Researcher: How does a small protein hold on to a surface where oily and aromatic side chains lie among acidic ones? The target is a small peptidoglycan-associated lipoprotein from Peribacillus, possibly just one domain of it, and the binder is an 80-residue minibinder.

Target sequence: MKQKTFLYSILAFFSLMLTSCSSLHLDEASILDKYKNKLIFFSNESNYMNEIEYYDALLELDDEYPSDIPDLKTLTAADNNHDFESFHIKKTPAIYITSEKGVIGQISGSSVSKRDIKKTITKALESKH

Starting binder: MDLEDFEALASFTSERADDGGDILIIRYLYRRDGRYYLQIVRIDEDGDVDEDPPEEISEREARLLPRAFIAQQEARRAAQ

Modelled complex:
């Protein structure tokens, strides 16, 4: 841990002096690459009741399109704070749809309907073709 | 049925109106050999138990169903 912190400091300092490259940027890109071609669900586990529309939407899509829905990754602020910051997550619950190129759809907030969540996901997935 | 080989992950109980004959529905989530299974058990008003065999579900369903069931239980408690 100490060695990685020291390395990041050196790379950031070096980038400012010689290039515009930053070690913090590299870490963010690495996390994003890890989550390509996913449905990423940002959850607040302390308030499951506010997420009912999202669970229902995802379960219905899984039933309707069992082979077409990307792998689901569920992330929480408690366990995945770095990812919340990397994706700039301001509201939970949230779903992000990713491709090889980046985020191709998103919806967030506790007041969104199951219909709009399904529509956002299917529209994003249709755009990948 | 070889339920002794299944790892029990969770169980969820819900109530139904008697117009269908069942008063409790219990959903058991199991894992065996990296695969996930859901078993539905129904109990009628006379106390008779009807156990469906475990059926394989996707990993996506296995990850989502616990959250959905907890959320529904919390919503019911808040409405009472």
């Amino acid at each position: 841990m100490k060695q990685k912190t020291f390395l990041y400091s050196i790379l950031a300092f070096f980038s400012l002096m010689l290039t515009s490259c930053s070690s913090l940027h590299l870490d963010e890109a690495s996390i994003l690459d890890k989550y390509k071609n996913k449905l990423i669900f940002f959850s607040n586990e302390s308030n499951y009741m506010n997420e009912i529309e999202y669970y229902d939407a995802l379960l219905e899509l899984d039933d309707e399109y069992p082979s077409d829905i990307p792998d689901l990754k569920t992330l929480t602020a408690a366990d995945n704070n770095h990812d919340f910051e990397s994706f700039h997550i301001k509201k939970t619950p949230a779903i992000y749809i990713t491709s090889e190129k980046g985020v191709i759809g998103q919806i967030s907030g506790s007041s969104v309907s199951k219909r709009d969540i399904k529509k956002t996901i299917t529209k994003a997935l249709e755009s990948k073709h | 049925m070889d339920l002794e080989d299944f790892e029990a992950l969770a169980s969820f109980t819900s109530e139904r109106a008697d117009d269908g004959g069942d008063i409790l529905i219990i959903r058991y989530l199991y894992r065996r050999d990296g695969r996930y299974y859901l078993q539905i058990v129904r109990i009628d008003e006379d106390g008779d138990v009807d156990e469906d065999p475990p059926e394989e579900i996707s990993e996506r369903e296995a990850r989502l169903l616990p959250r959905a069931f907890i959320a529904q239980q919390e919503a019911r408690r808040a409405a009472q």

Modeller: It has to cover nonpolar surface without stranding charges away from water. Every structure and outcome here is predicted rather than measured. The starting binder, our first reference for comparison, has no reliable placement on the target.

Researcher: The first round mutates the binder with L64->Y + I70->A. What happens?

Modeller: The predicted effect is negative. Both positions are in the binder's helix, but neither design docks convincingly, so contacts cannot explain it.

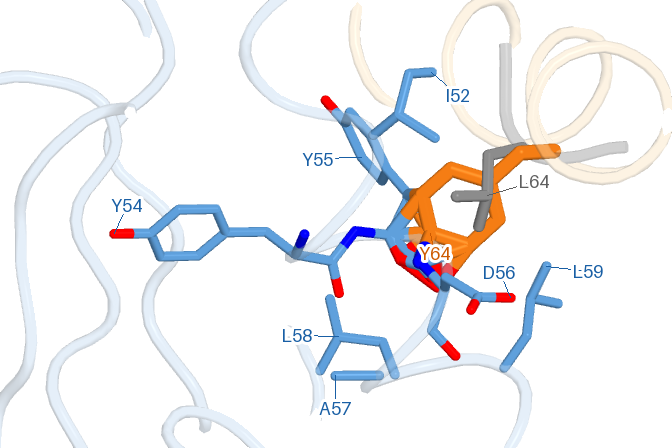
L64->Y near target Y55, L58 and L59, with the old binder overlaid on the new pose, the old side chain gray, the new orange and target residues blue. In every panel, a dashed line is a polar contact in that particular model; the text follows the consensus of the predictions, so the two can differ.

Researcher: What about L65->A, in the same helix?

Modeller: Also negative in the prediction. The side chain shrinks, and there is still no dependable interface to interpret.

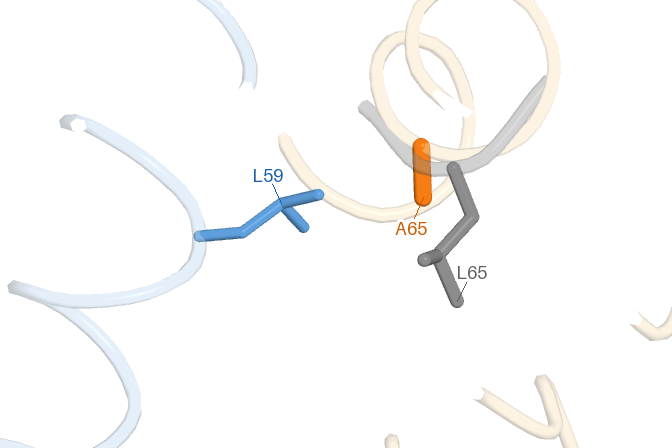
L65->A beside target L59.

Researcher: And A71->N + Q72->S?

Modeller: This helix pair has a negative predicted effect, again without a settled pose to show why. The start remains the reference.

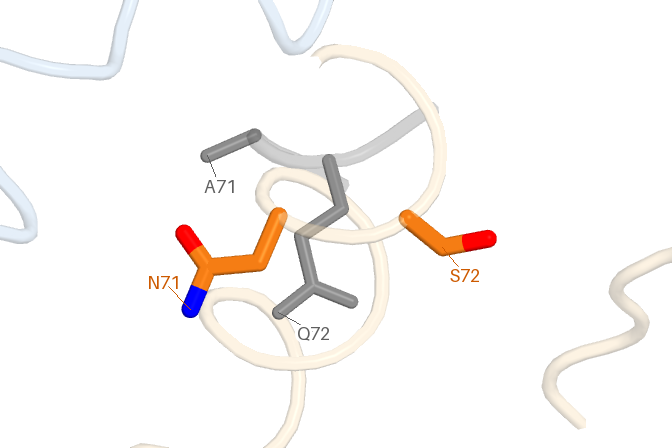
A71->N + Q72->S, with the old binder overlaid on the new pose and no target residue near enough to draw.

Researcher: What does L64->I do?

Modeller: The predicted effect is positive, and it becomes the reference. A defined pose appears, with binder I64 against target Y55, L58, L59 and L72. Isoleucine is leucine's size but branches nearer the backbone, so shape probably matters in this hydrophobic patch.

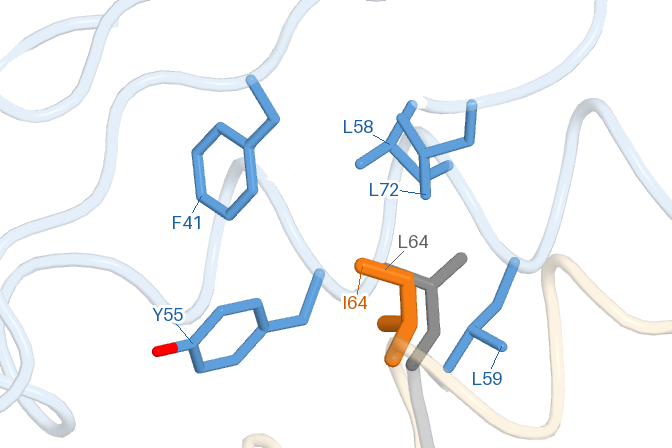
L64->I among target F41, Y55, L58, L59 and L72.

Researcher: On that background, E61->L + A68->S?

Modeller: Strongly negative, as predicted. In the reference helix, E61 touches target L59, close to the like charge of target D62, and binder A68 rests on target Y55. The variant loses its defined pose, and this round cannot separate the two mutations.

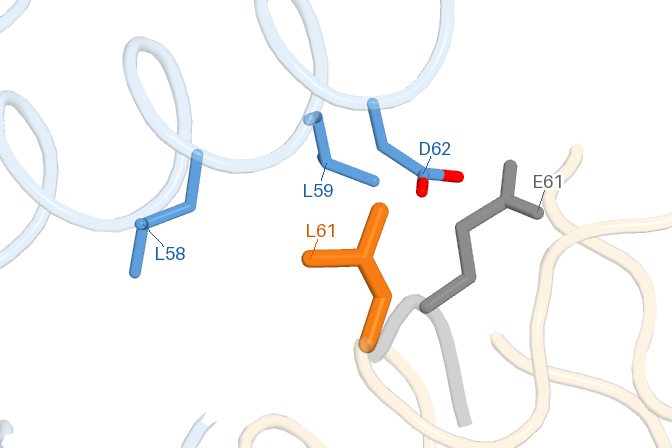
E61->L near target L58, L59 and D62.

Researcher: How does R63->L fare?

Modeller: It has a large positive predicted effect and is kept. The binder's helical R63 only grazes target L72, whereas leucine settles against it. A nonpolar partner plausibly suits that leucine better than a long, charged one.

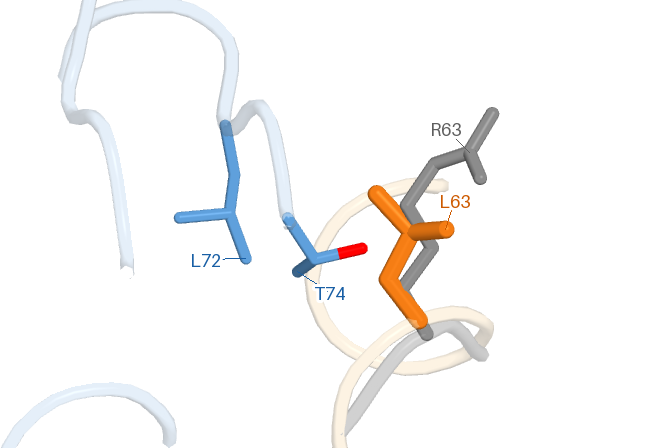
R63->L beside target L72 and T74.

Researcher: What about E61->L alone?

Modeller: The prediction is sharply negative. Replacing glutamate should relieve repulsion from target D62 and could preserve contact with target L59, yet the placement becomes uncertain. The contacts don't explain this.

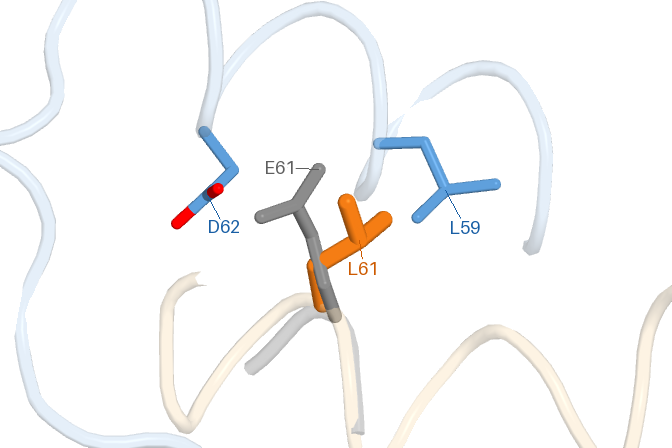
E61->L near target L59 and D62, with the variant overlaid on the earlier pose.

Researcher: And R67->M, further along the helix?

Modeller: A large negative predicted effect. Binder R67 forms a salt bridge with target E45 and lies against target Y48 and Y55. Methionine cannot supply that charge pair, which may be why no reliable pose remains.

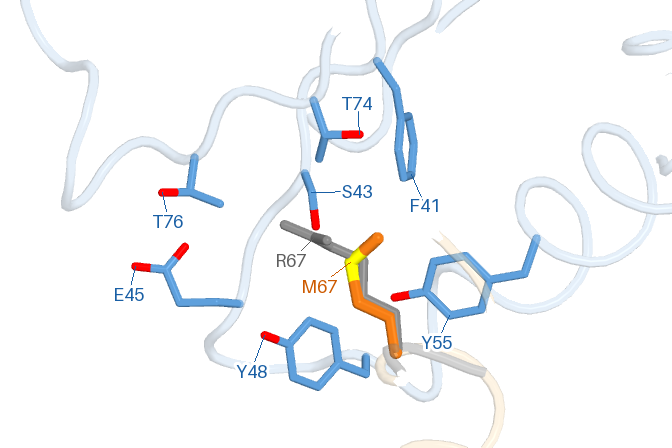
R67->M near target E45, Y48 and Y55.

Researcher: What follows from reversing a charge with R60->D?

Modeller: The predicted effect is strongly negative. Binder R60, in the helix, pairs with target D62, touches target I69 and L72, and hydrogen-bonds to the target backbone at P66, I69 and P70. Short, acidic aspartate presumably cannot maintain that network, and the docking becomes uncertain.

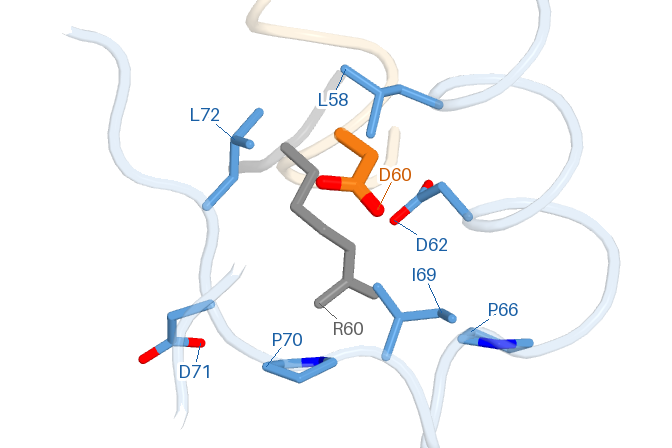
R60->D near target D62, P66, I69 and P70, with the variant overlaid on the earlier pose.

Researcher: And R60->D + E61->L together?

Modeller: Their predicted effect is positive, and both enter the reference. Binder D60 now lies against target L72 and K73, forms a salt bridge with that lysine and makes backbone hydrogen bonds with target T74. Binder L61 covers target L59, D62 and L72.

Elsewhere, binder F12 gains target I52, D56 and L59, while binder S58 loses its hydrogen bond to target D62, and binder L63 and I64 leave target L72. Each mutation alone is harmful on this same reference, so the pair seems to permit a rearranged interface that neither supports separately.

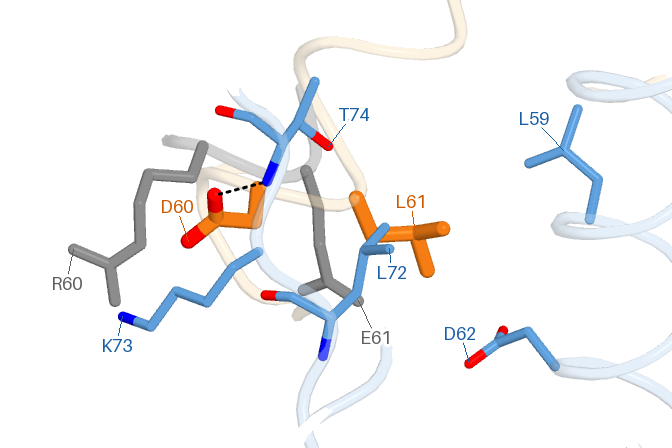
R60->D + E61->L near target L59, D62, L72, K73 and T74, with the old binder overlaid on the new pose.

Researcher: In the binder's second strand, what does R27->A do?

Modeller: It comes out heavily negative in the prediction. Binder R27 leans on target L59, and with alanine there is no trustworthy pose. A methyl group is probably too short to reach.

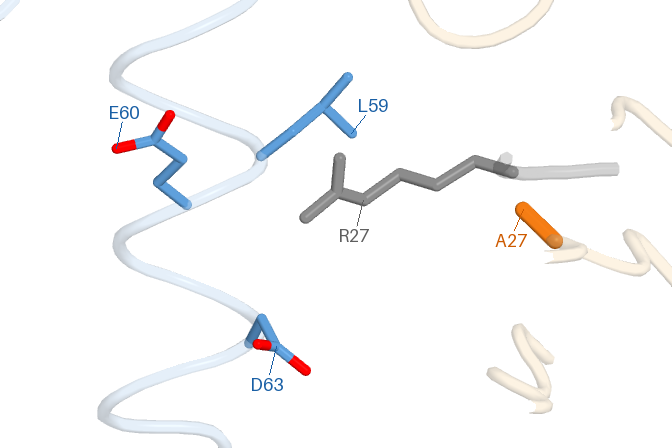
R27->A near target L59, E60 and D63.

Researcher: What about R67->M on the current reference?

Modeller: This time the predicted effect is positive, and the mutation stays. Here binder R67 touches target Y48 and Y55 and hydrogen-bonds to target S43, but no longer pairs with target E45. Methionine fits against target S43, E45 and Y55. With no salt bridge to sacrifice, a flexible, neutral side chain apparently suits the spot.

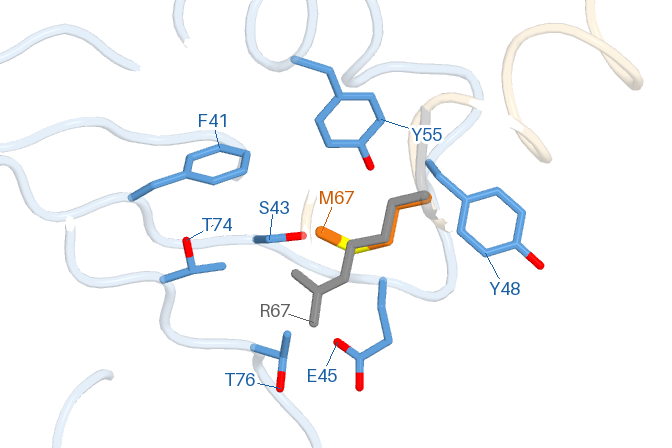
R67->M near target S43, E45, Y48 and Y55.

Researcher: And L65->A + E74->L?

Modeller: Strongly negative, by prediction. The helix residues L65 and E74 touch target L59 and M49 respectively, and the variant has no clear placement. Trimming binder L65 may uncover hydrophobic surface, but either mutation could be responsible.

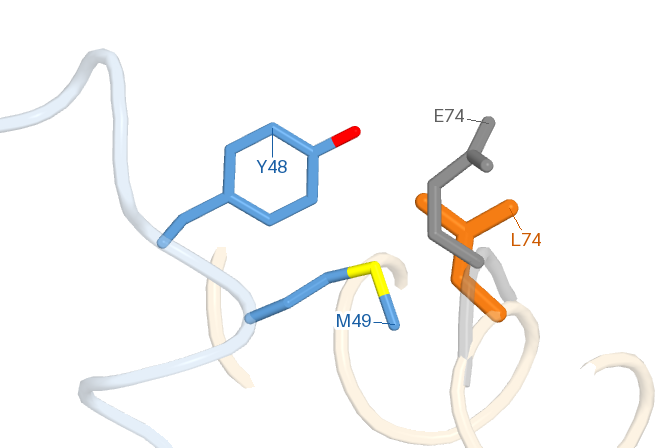
E74->L beside target Y48 and M49.

Researcher: How does L61->H turn out?

Modeller: Its predicted effect is large and negative. Binder L61 contacts target L59, D62 and L72, while histidine leaves the pose unresolved. A rigid, polar ring probably fits poorly between those two leucines.

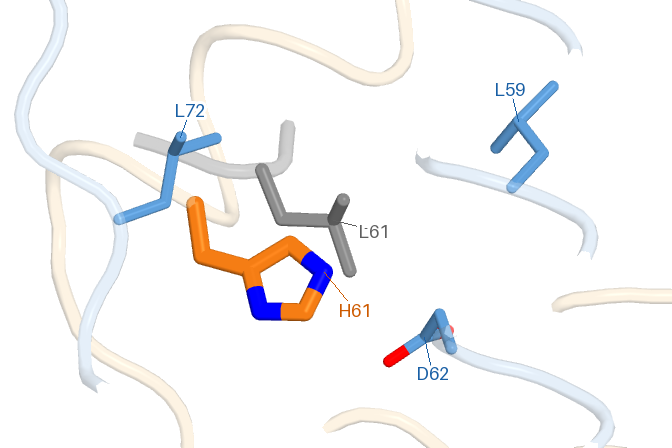
L61->H among target L59, D62 and L72.

Researcher: What of E15->R + R27->Y, in the first and second strands?

Modeller: The prediction is positive, and both are carried forward. Binder E15 hardly reaches target K114, whereas R15 makes a backbone hydrogen bond to it. Binder Y27 keeps the contact with target L59 but gives up arginine's hydrogen bond to its backbone. Binder S14 also gains a hydrogen bond to target D56, and binder R16 a salt bridge with target E60. The sheet may sit better against the acidic helix, though neither mutation can take sole credit.

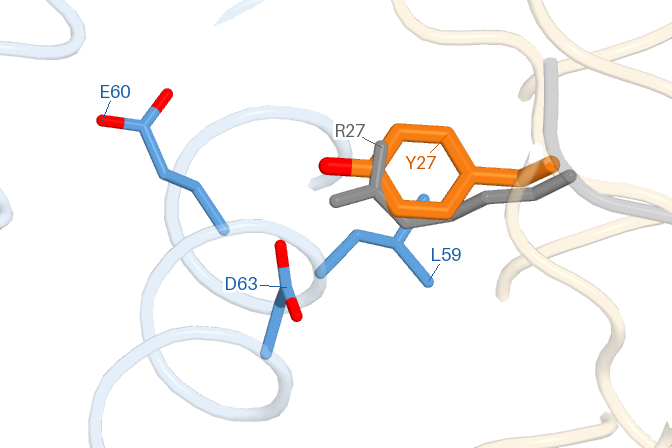
R27->Y near target L59, E60 and D63.

Researcher: And R42->Y, in the third strand?

Modeller: A strongly negative predicted effect. Binder R42 forms a salt bridge with target D63, while tyrosine finds no lasting partner. Binder F12 also loses target I52, D56 and L59. New contacts from binder D60 to target T74 and binder Q72 to target D56 don't compensate, suggesting that the charge pair helps position the sheet.

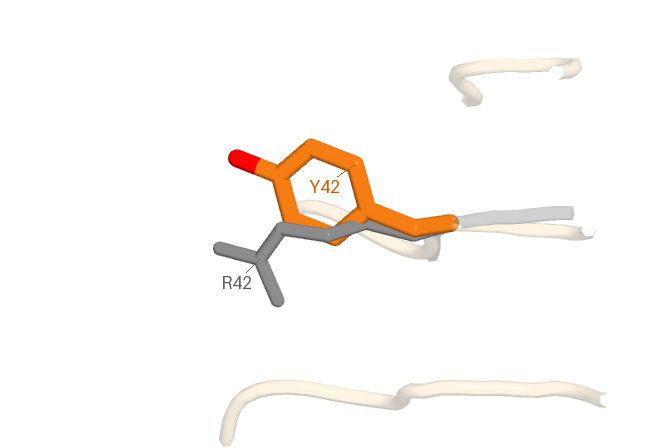
R42->Y, with the old binder overlaid on the new pose and no target residue within drawing range.

Researcher: What does Y27->W give?

Modeller: The predicted effect is sharply negative. Binder Y27 rests on target L59, but tryptophan yields no dependable pose. Given the alanine result, the position may need reach with limited bulk, which arginine and tyrosine both offer.

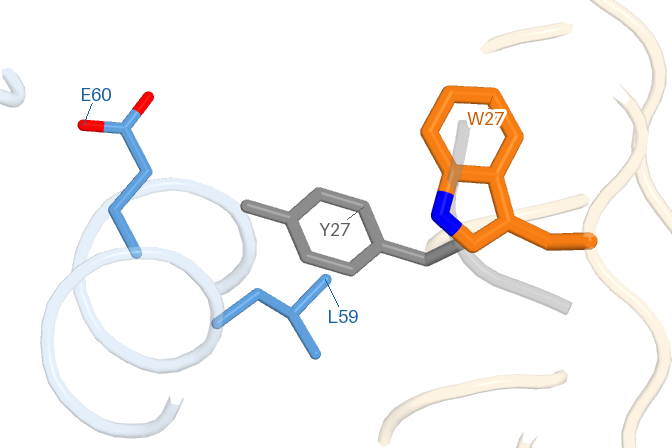
Y27->W beside target L59 and E60.

Researcher: And S14->R + R15->Q, in the first strand?

Modeller: Heavily negative in the prediction. Binder R14 touches target D56 and pairs with target E60, but gives up serine's hydrogen bond and brings positive charge near target K114. Binder Q15 holds no steady contact, binder F12 loses target I52 and D56, and binder R16 no longer lies against target E60. The new salt bridge seems to cost more than it supplies, though the mutations aren't separated.

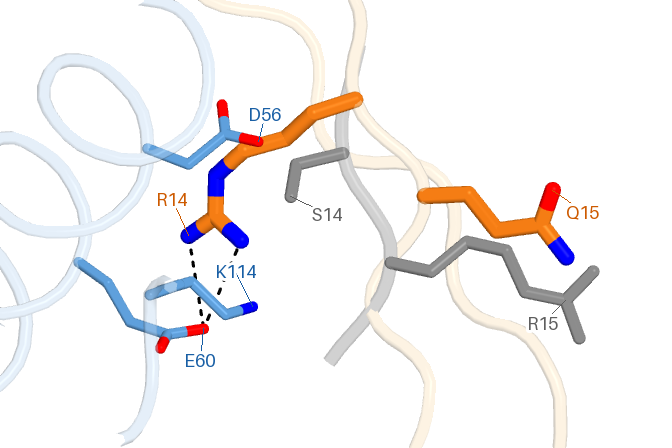
S14->R + R15->Q near target D56, E60 and K114.

Researcher: Which design is best overall?

Modeller: The one carrying E15->R + R27->Y + R60->D + E61->L + R63->L + L64->I + R67->M. Its predicted effect against the start is strongly positive, and its interface is modelled with confidence.

Final binder: MDLEDFEALASFTSRRADDGGDILIIYYLYRRDGRYYLQIVRIDEDGDVDEDPPEEISEDLALILPMAFIAQQEARRAAQ

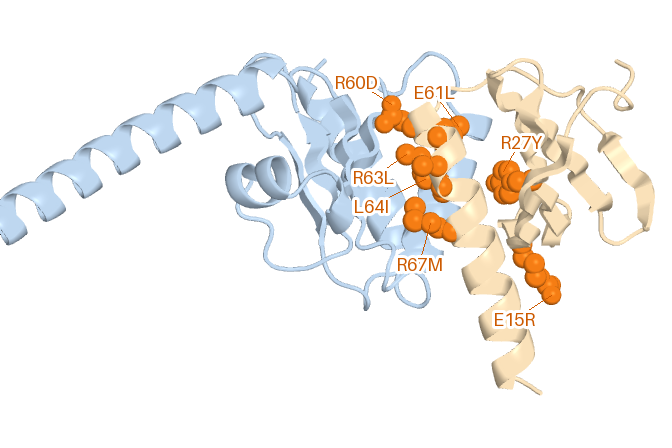
The whole final complex, with the target pale blue, the binder pale orange and side chains that differ from the start as orange spheres.

Researcher: So what does this target want from a binder?

Modeller: The predictions favor a largely nonpolar helix face, centered on a branched I64 against target F41, Y55, L58 and L59. Around it, binder L61, L63 and L65 meet target L72, T74 and L59 respectively, while binder M67 and A68 meet target Y55. Binder D60 hydrogen-bonds to target T74, but is favored only alongside L61, and M67 only once the arginine it replaces has lost its salt bridge.

On the binder's sheet, they favor aromatic F12 and Y27 over target L59, with polar partners for the acids: a small S14 for target D56, and positive R16 and R42 for target E60 and D63. In the binder, they argue against alanine or tryptophan at 27, histidine at 61, tyrosine at 42, and arginine at 14 combined with glutamine at 15.